Fitting a nanobody to a bacterial prolyl isomerase

How does a protein grip an oily, aromatic hollow that has charged side chains and proline-rich loops around it? It has to cover nonpolar surface without leaving polar groups stranded away from water. That is the problem posed by our target, a bacterial peptidyl-prolyl cis-trans isomerase. All the structures and binding effects here are computed by a structure prediction model, and none is measured in a laboratory.

The target sequence is: MAEGLGIEDVKEGTGEEARAGHQVTVHYVGTLTNGNKFDASRDRGPQGFSFKLGAGQVIKGWDEGVAGMRVGGVRKLTIPPELGYGARGFPPVIPPGSTLLFEVELLAVK

The starting nanobody is: QVQLVESGGGLVQAGGSLRLSCAASGSISRVLTYGWYRQAPGKERELVAAISTKSGSTYYADSVKGRFTISRDNAKNTVYLQMNSLKPEDTAVYYCAAALSVLGPDYWGQGTQVTVSS

Predicted structure:
Amino acid sequence: MAEGLGIEDVKEGTGEEARAGHQVTVHYVGTLTNGNKFDASRDRGPQGFSFKLGAGQVIKGWDEGVAGMRVGGVRKLTIPPELGYGARGFPPVIPPGSTLLFEVELLAVK
Amino acid sequence: QVQLVESGGGLVQAGGSLRLSCAASGSISRVLTYGWYRQAPGKERELVAAISTKSGSTYYADSVKGRFTISRDNAKNTVYLQMNSLKPEDTAVYYCAAALSVLGPDYWGQGTQVTVSS
């Protein structure tokens, strides 16, 4: 049952480590494998996007891929469809069966 | 904050048409997509049609392709669902939804009932 979640740390954070149960705040950019950007948190302002890590509030690839980041860090995630939006996608923005590429910056852990 | 108010529902004969409207107000400049969902009694809410505010690209569920059209009037901040050739299986409460990101709809209207009689 191994899934192909890709994780690449672009910048190591020096702050608090994000763990399941924490409320975390991130900035992110999401792109499809063809290069099309489908979402970016900075398009909505500088505050970032907050969620409870490990709680299923976000796609599984994020709950798995953001865990272990430290504040100030930047991580690239390659999320296969089974850890993302699957066969359904998020139409019309994310087609069915899409692999998702995210760059995630961890801003805060509470 | 985004507020969504649906209108245009009602009772209609099979084969008939209705146009649903969704008036959007508040902090709408950041909305990524608008969608129309429907929920029949005892069933899960399903996405019927959606439109991207960035590209204008549309999506339709297979069950409504060729019969329903989603559109926007940006001057009125209103999203429409034109429903033609209605069938009894289209009977449901129809909801307008706004998503700020691909993480899902963030705002919902109260819904408008559509009843299609045979």

Numbering is sequential along each chain and follows no antibody scheme. At the start, the binder's CDR3 places Val102 and Leu103 among the target's aromatic residues, while its framework Leu47 and CDR2 Tyr59 meet target Pro91. Each design makes changes to the best nanobody so far, the parent sequence.

Binder Ser101 grazes target Tyr28, Asp39, Arg44 and Phe90, and Leu103 rests on target Phe49 and Val58. What do S101K and L103Y do? Predicted affinity decreases sharply. No reliable pose emerges, perhaps because the larger side chains crowd the hollow.

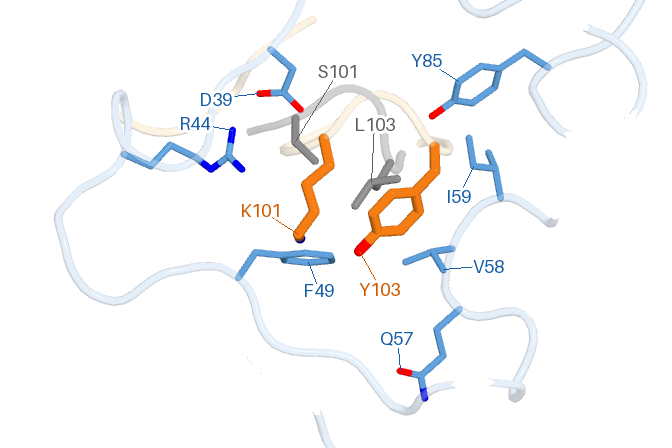
S101K and L103Y are shown near target Asp39, Arg44, Phe49 and Val58, with old side chains gray, new ones orange and target residues blue. Here and below, any dashes link polar atoms that lie close in one sampled model; the text follows the consensus of the predictions, so the two can differ.

What about Y34F and G104S, where the tyrosine has no lasting target contact and the glycine skims target Phe90? The pair is predicted to strengthen binding and enters the parent sequence. Phe34 still lacks a steady partner and Ser104 only brushes target Phe49, but binder Leu103 now reaches target Tyr28 and Trp62. The benefit may be indirect, through a better seated CDR3.

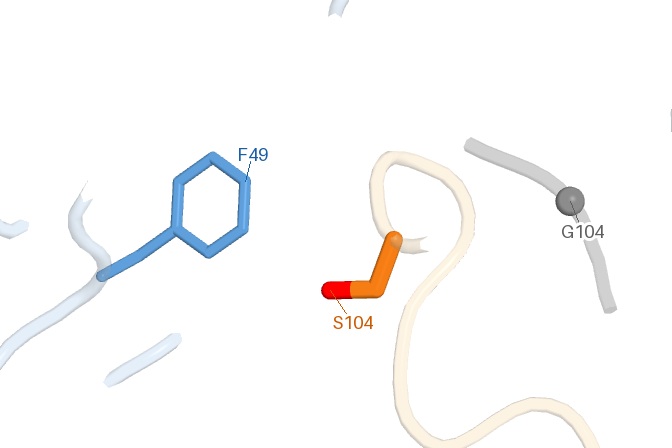
G104S is shown beside target Phe49, with the old binder laid onto the new pose.

Binder Arg30 lies against target Arg44 and hydrogen-bonds to its backbone, while the backbone of binder Leu100 also bonds to Arg44. How do R30W and L100N fare? They are predicted to weaken binding greatly. Asn100 keeps its bond and binder Lys54 gains a salt bridge to target Asp43, while Trp30 touches Arg44 without bonding. These contacts do not explain so large a loss.

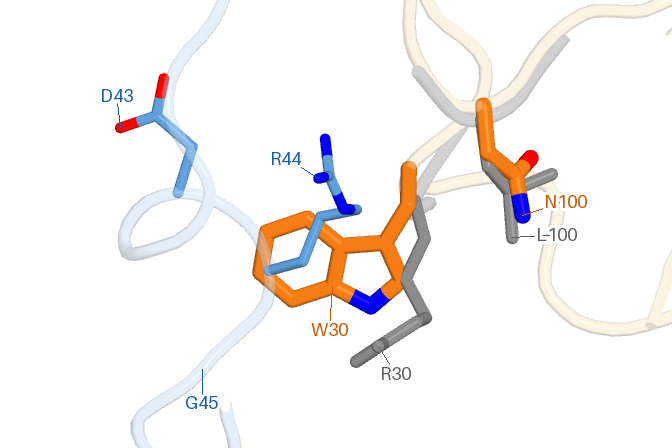
R30W and L100N appear with target Asp43, Arg44 and Gly45.

In CDR2, Ser52 lightly touches target Pro92 and Val93, and Tyr59 covers target Pro91 and Pro92. What follows from S52T and Y59H? Predicted affinity decreases steeply, and the pose becomes uncertain. Prolines pack well against aromatic faces, so the smaller, more polar histidine may be a poorer partner.

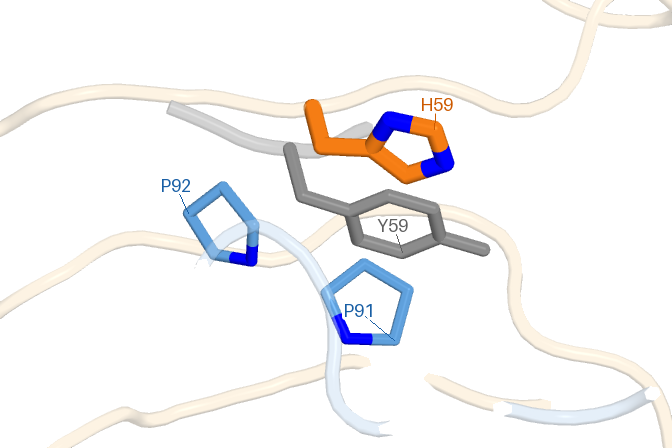
Y59H is drawn with target Pro91 and Pro92.

Binder Thr33 sits against target Val93, and Ile51 just reaches target Pro92. What if we make T33P and I51D? Binding is predicted to weaken severely, with no dependable pose. Proline removes a backbone hydrogen-bond donor and aspartate puts charge in a usually buried position, so either could disturb the nanobody's fold.

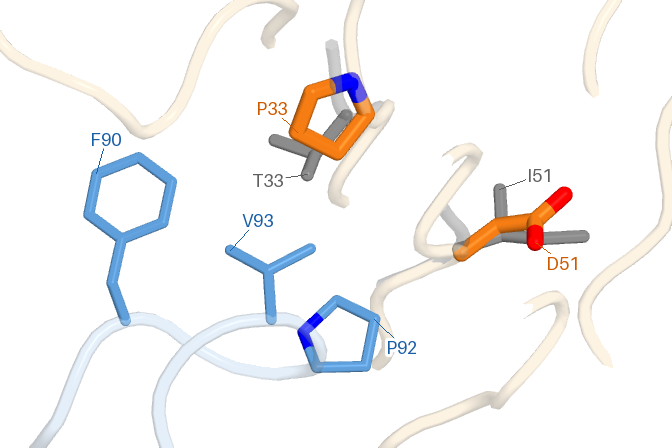
T33P and I51D are laid onto the earlier pose near target Phe90, Pro92 and Val93.

How about S57N and L100G, given that the serine contacts target Pro92 and the leucine's backbone bonds to target Arg44? Predicted affinity decreases. Both contacts survive, but binder Val102 loses target Ile94, possibly because glycine loosens CDR3.

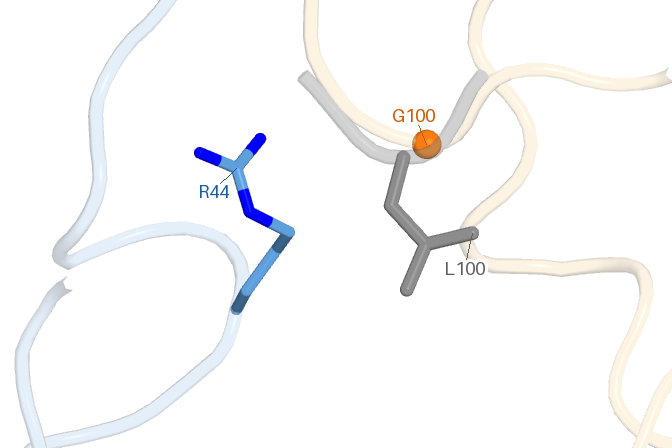
L100G is shown next to target Arg44.

Binder Val102 nestles among target Phe38, Asp39, Tyr85, Phe90 and Ile94, its backbone bonding to Asp39 and Tyr85. What does V102L do alongside R30M, at the contact with target Arg44? The design is predicted to bind far more weakly. Leu102 shifts to target Tyr28, Phe49, Trp62 and Phe102, keeping only the Tyr85 bond, and Met30 touches target Arg44 and Phe49. Binder Ser101 picks up a bond to Asp39, but Leu100 loses its bond to Arg44. The longer side chain at 102 seems to reseat the loop.

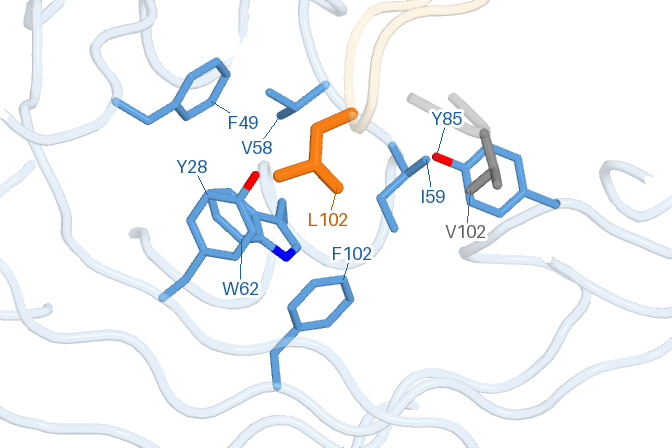
V102L appears among target Tyr28, Phe49, Trp62, Tyr85 and Phe102, with the old binder laid onto the new pose.

And R30D with T33F, replacing the residues that lean on target Arg44 and Val93? Predicted affinity decreases greatly, and no trustworthy pose is found. An acid near Arg44 sounds attractive, but target Asp43 could repel it, and phenylalanine may not fit the threonine's space.

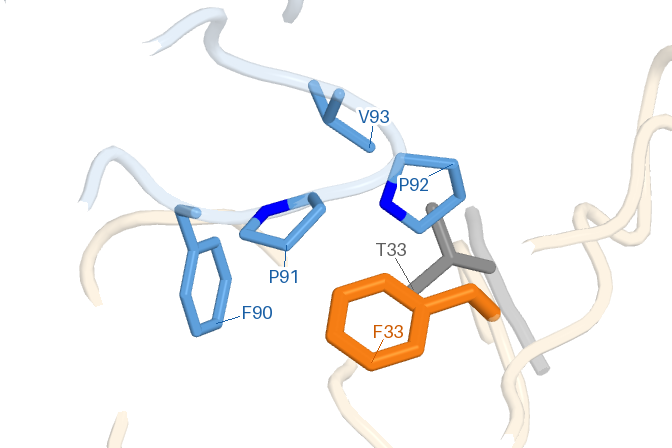
T33F is drawn by target Phe90, Pro91, Pro92 and Val93.

Binder Leu32 grazes target Phe38, Asp39 and Val93, while Ser57 meets target Pro92. Where do L32M and S57T lead? They lead to a large decrease in predicted affinity. Met32 settles on Val93 and Thr57 keeps Pro92, so the contacts offer no clear cause.

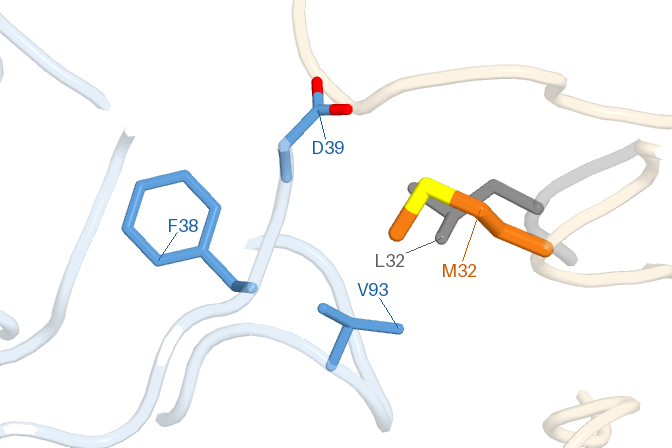
L32M is shown with target Phe38, Asp39 and Val93.

Binder Ile28 has no steady target partner, whereas Arg30 both touches and bonds to target Arg44. What happens with I28V and R30L? Predicted affinity increases, and both changes are carried forward. Val28 makes no lasting contact, and Leu30 lies against Arg44 without the hydrogen bond. Removing a positive charge beside arginine may help, but the earlier replacements remove it too, so leucine's shape or the accompanying changes probably matter.

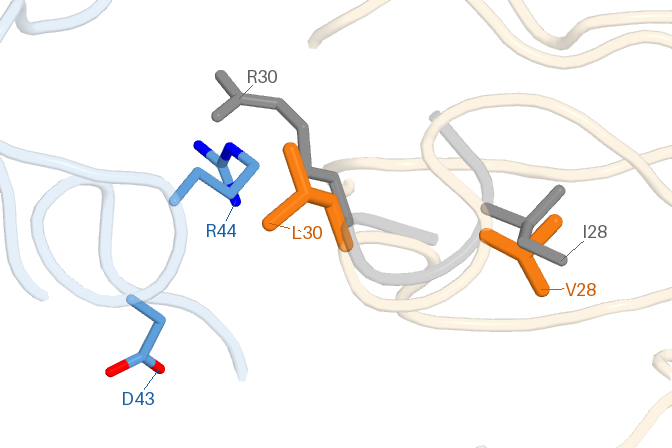
I28V and R30L appear with target Asp43 and Arg44.

What of V102T, in the niche lined by target Asp39 and Tyr85, together with D106P, whose aspartate skims target Phe90? This design is predicted to strengthen binding and becomes the parent sequence. Thr102 keeps valine's packing and backbone bonds and adds a hydrogen bond to Asp39, while Pro106 has no steady target contact. Threonine plausibly helps by offering a hydroxyl within valine's branched shape, though proline may also steady the loop.

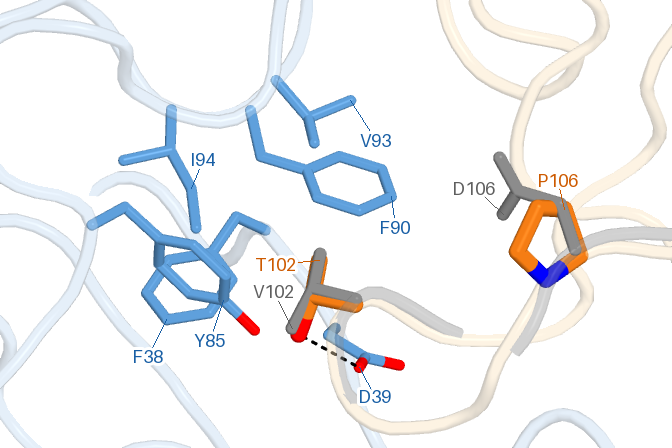
V102T and D106P are shown with target Phe38, Asp39, Tyr85, Phe90 and Ile94.

Binder Leu32 now rests on target Asp39, and Leu100 still bonds to target Arg44. How do L32F and L100V compare? Predicted affinity decreases markedly. Val100 keeps the backbone bond, but Phe32 moves onto target Phe90 and Val93, binder Thr33 loses Val93, and binder Leu103 loses target Val58. The ring may be displacing its neighbours.

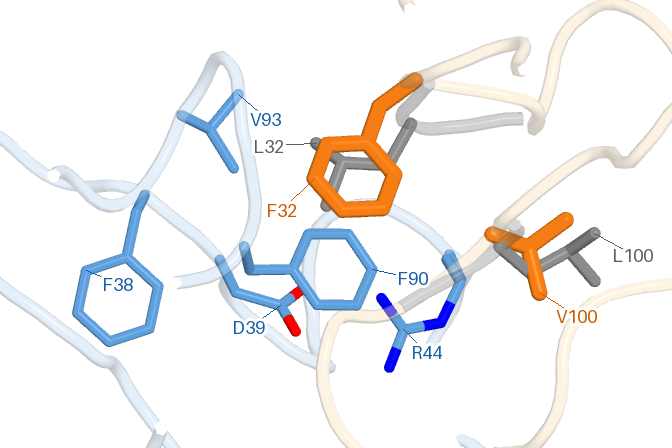
L32F and L100V are drawn near target Asp39, Arg44, Phe90 and Val93.

What do S52Y and S57T make of the serines beside target Pro92 and Val93? They are predicted to weaken binding substantially. Tyr52 presses on Val93, but Thr57 hardly reaches Pro92, and binder Leu32, Thr33 and Leu103 lose target Asp39, Val93 and Val58, respectively. Added bulk may lever the binder out of position.

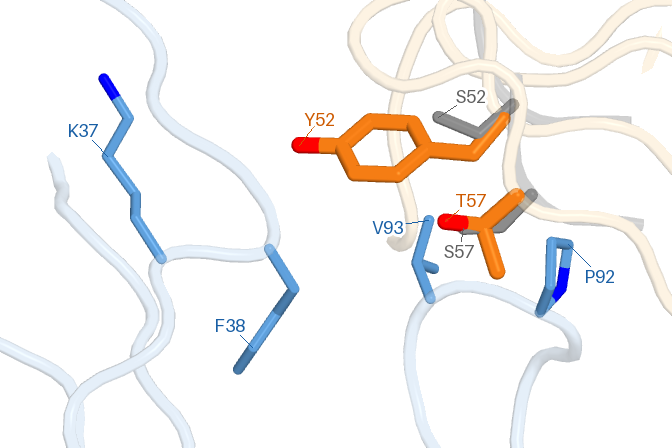
S52Y and S57T appear beside target Lys37, Phe38, Pro92 and Val93.

Binder Leu30 meets target Arg44 by packing, and Leu100 through a backbone bond. What is the effect of L30F and L100D? Predicted affinity decreases. Both new residues lie against Arg44 and the bond persists, but binder Thr102 loses its packing with target Tyr85. Any attraction at the rim may be outweighed by a poorer fit within.

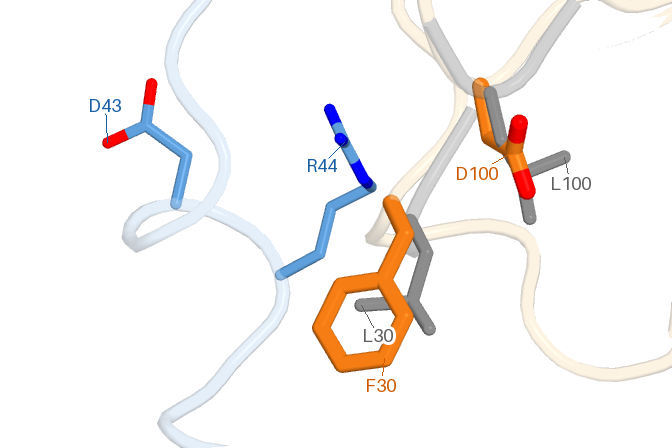
L30F and L100D are shown by target Asp43 and Arg44.

What if those same leucines at target Arg44 undergo L30S and L100F? Binding is predicted to weaken. Phe100 keeps the backbone bond and adds packing against Arg44, but Ser30 scarcely touches it, suggesting that the ring does not make up for the lost leucines.

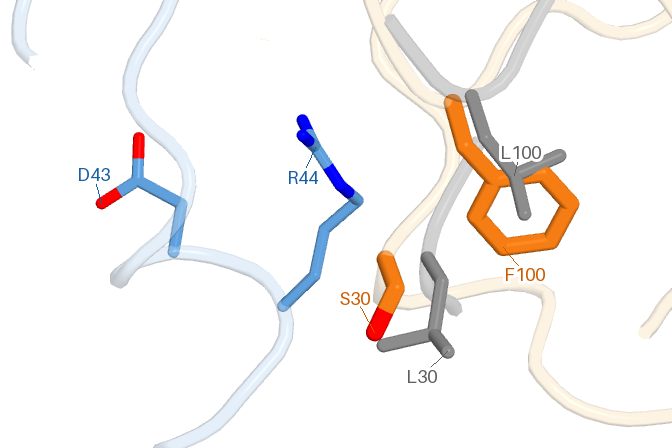
L30S and L100F are drawn with target Asp43 and Arg44.

Binder Lys54 forms a salt bridge with target Asp43 but lies near the like-charged target Lys37, and Leu103 contacts target Tyr28, Phe49, Val58, Ile59 and Trp62. Which way do K54N and L103I go? Predicted affinity decreases sharply. Asn54 has no steady partner, Ile103 trades Val58 and Ile59 for target Phe102, and binder Thr102 stops packing against target Tyr85. Both the missing salt bridge and the altered branching could contribute.

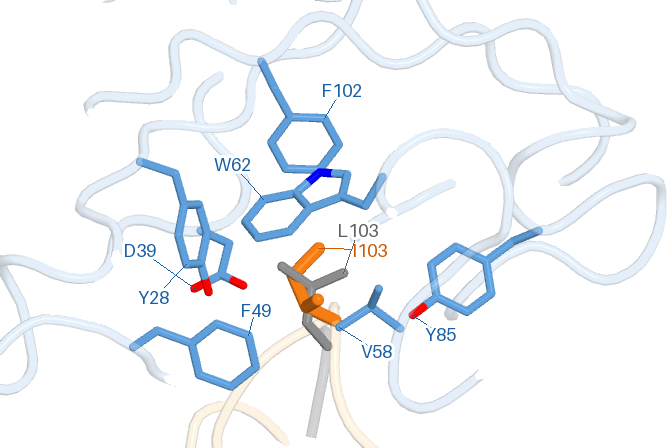
L103I appears among target Tyr28, Phe49, Val58, Trp62 and Phe102.

How does the design respond to L32A and L103N, changing the leucines on target Asp39 and in the aromatic hollow? It is predicted to bind much more weakly and has no reliable pose. Alanine offers less surface, and burying an amide among nonpolar side chains is probably costly.

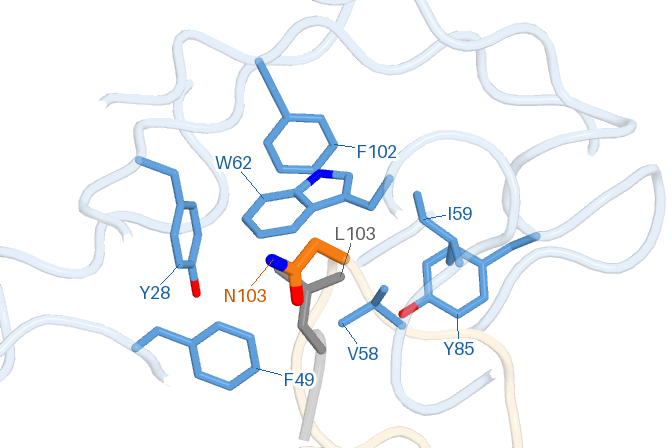
L103N is shown with target Tyr28, Phe49, Val58, Ile59 and Trp62.

Binder Ser101 brushes target Tyr28, Asp39, Arg44, Phe49 and Phe90, next to Leu103 in the hollow. What comes of S101E and L103R? Predicted affinity decreases steeply, and the binder cannot be placed with confidence. Burying arginine is likely unfavorable, and glutamate may be repelled by Asp39.

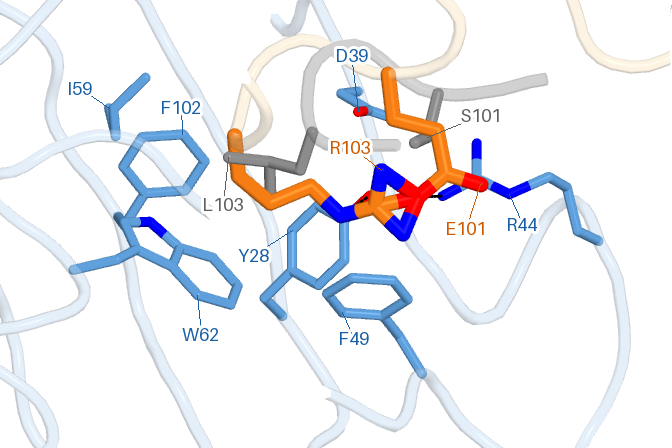
S101E and L103R are drawn near target Tyr28, Asp39, Arg44, Phe49 and Trp62.

The best design overall carries I28V, R30L, Y34F, V102T, G104S and D106P. Its interface is confidently modelled, and its predicted affinity is far above that of the start.

Its sequence is: QVQLVESGGGLVQAGGSLRLSCAASGSVSLVLTFGWYRQAPGKERELVAAISTKSGSTYYADSVKGRFTISRDNAKNTVYLQMNSLKPEDTAVYYCAAALSTLSPPYWGQGTQVTVSS

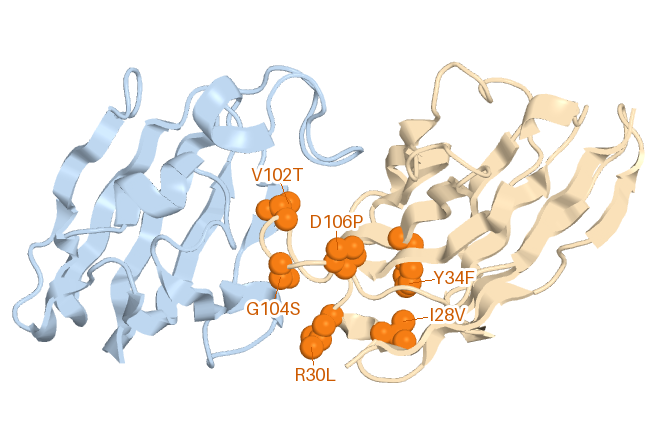
The whole final complex shows the target in pale blue and the binder in pale orange, with side chains that differ from the start as orange spheres.

So what does this target want? Since the changes come in pairs, preferences at single positions are inferences. The predictions favor a compact, branched residue at binder position 102, with threonine able to hydrogen-bond to target Asp39, and leucine at 103 to fill the hollow. Beside these, they favor a small serine at 101 and leucine at 100, even though the bond from 100 to target Arg44 uses only the binder's backbone.

Around the rim, they favor binder Leu30 on target Arg44, Leu32 on target Asp39, Thr33 on target Val93 and Lys54 paired with target Asp43, while binder Leu47, Ser57, Tyr59 and Ala99 cradle the target loop from Phe90 to Pro92. They argue against charge at binder position 101, polar or differently shaped residues at 103, and extra bulk at 32, 33, 52 or 102, where a new contact can come at the expense of existing ones.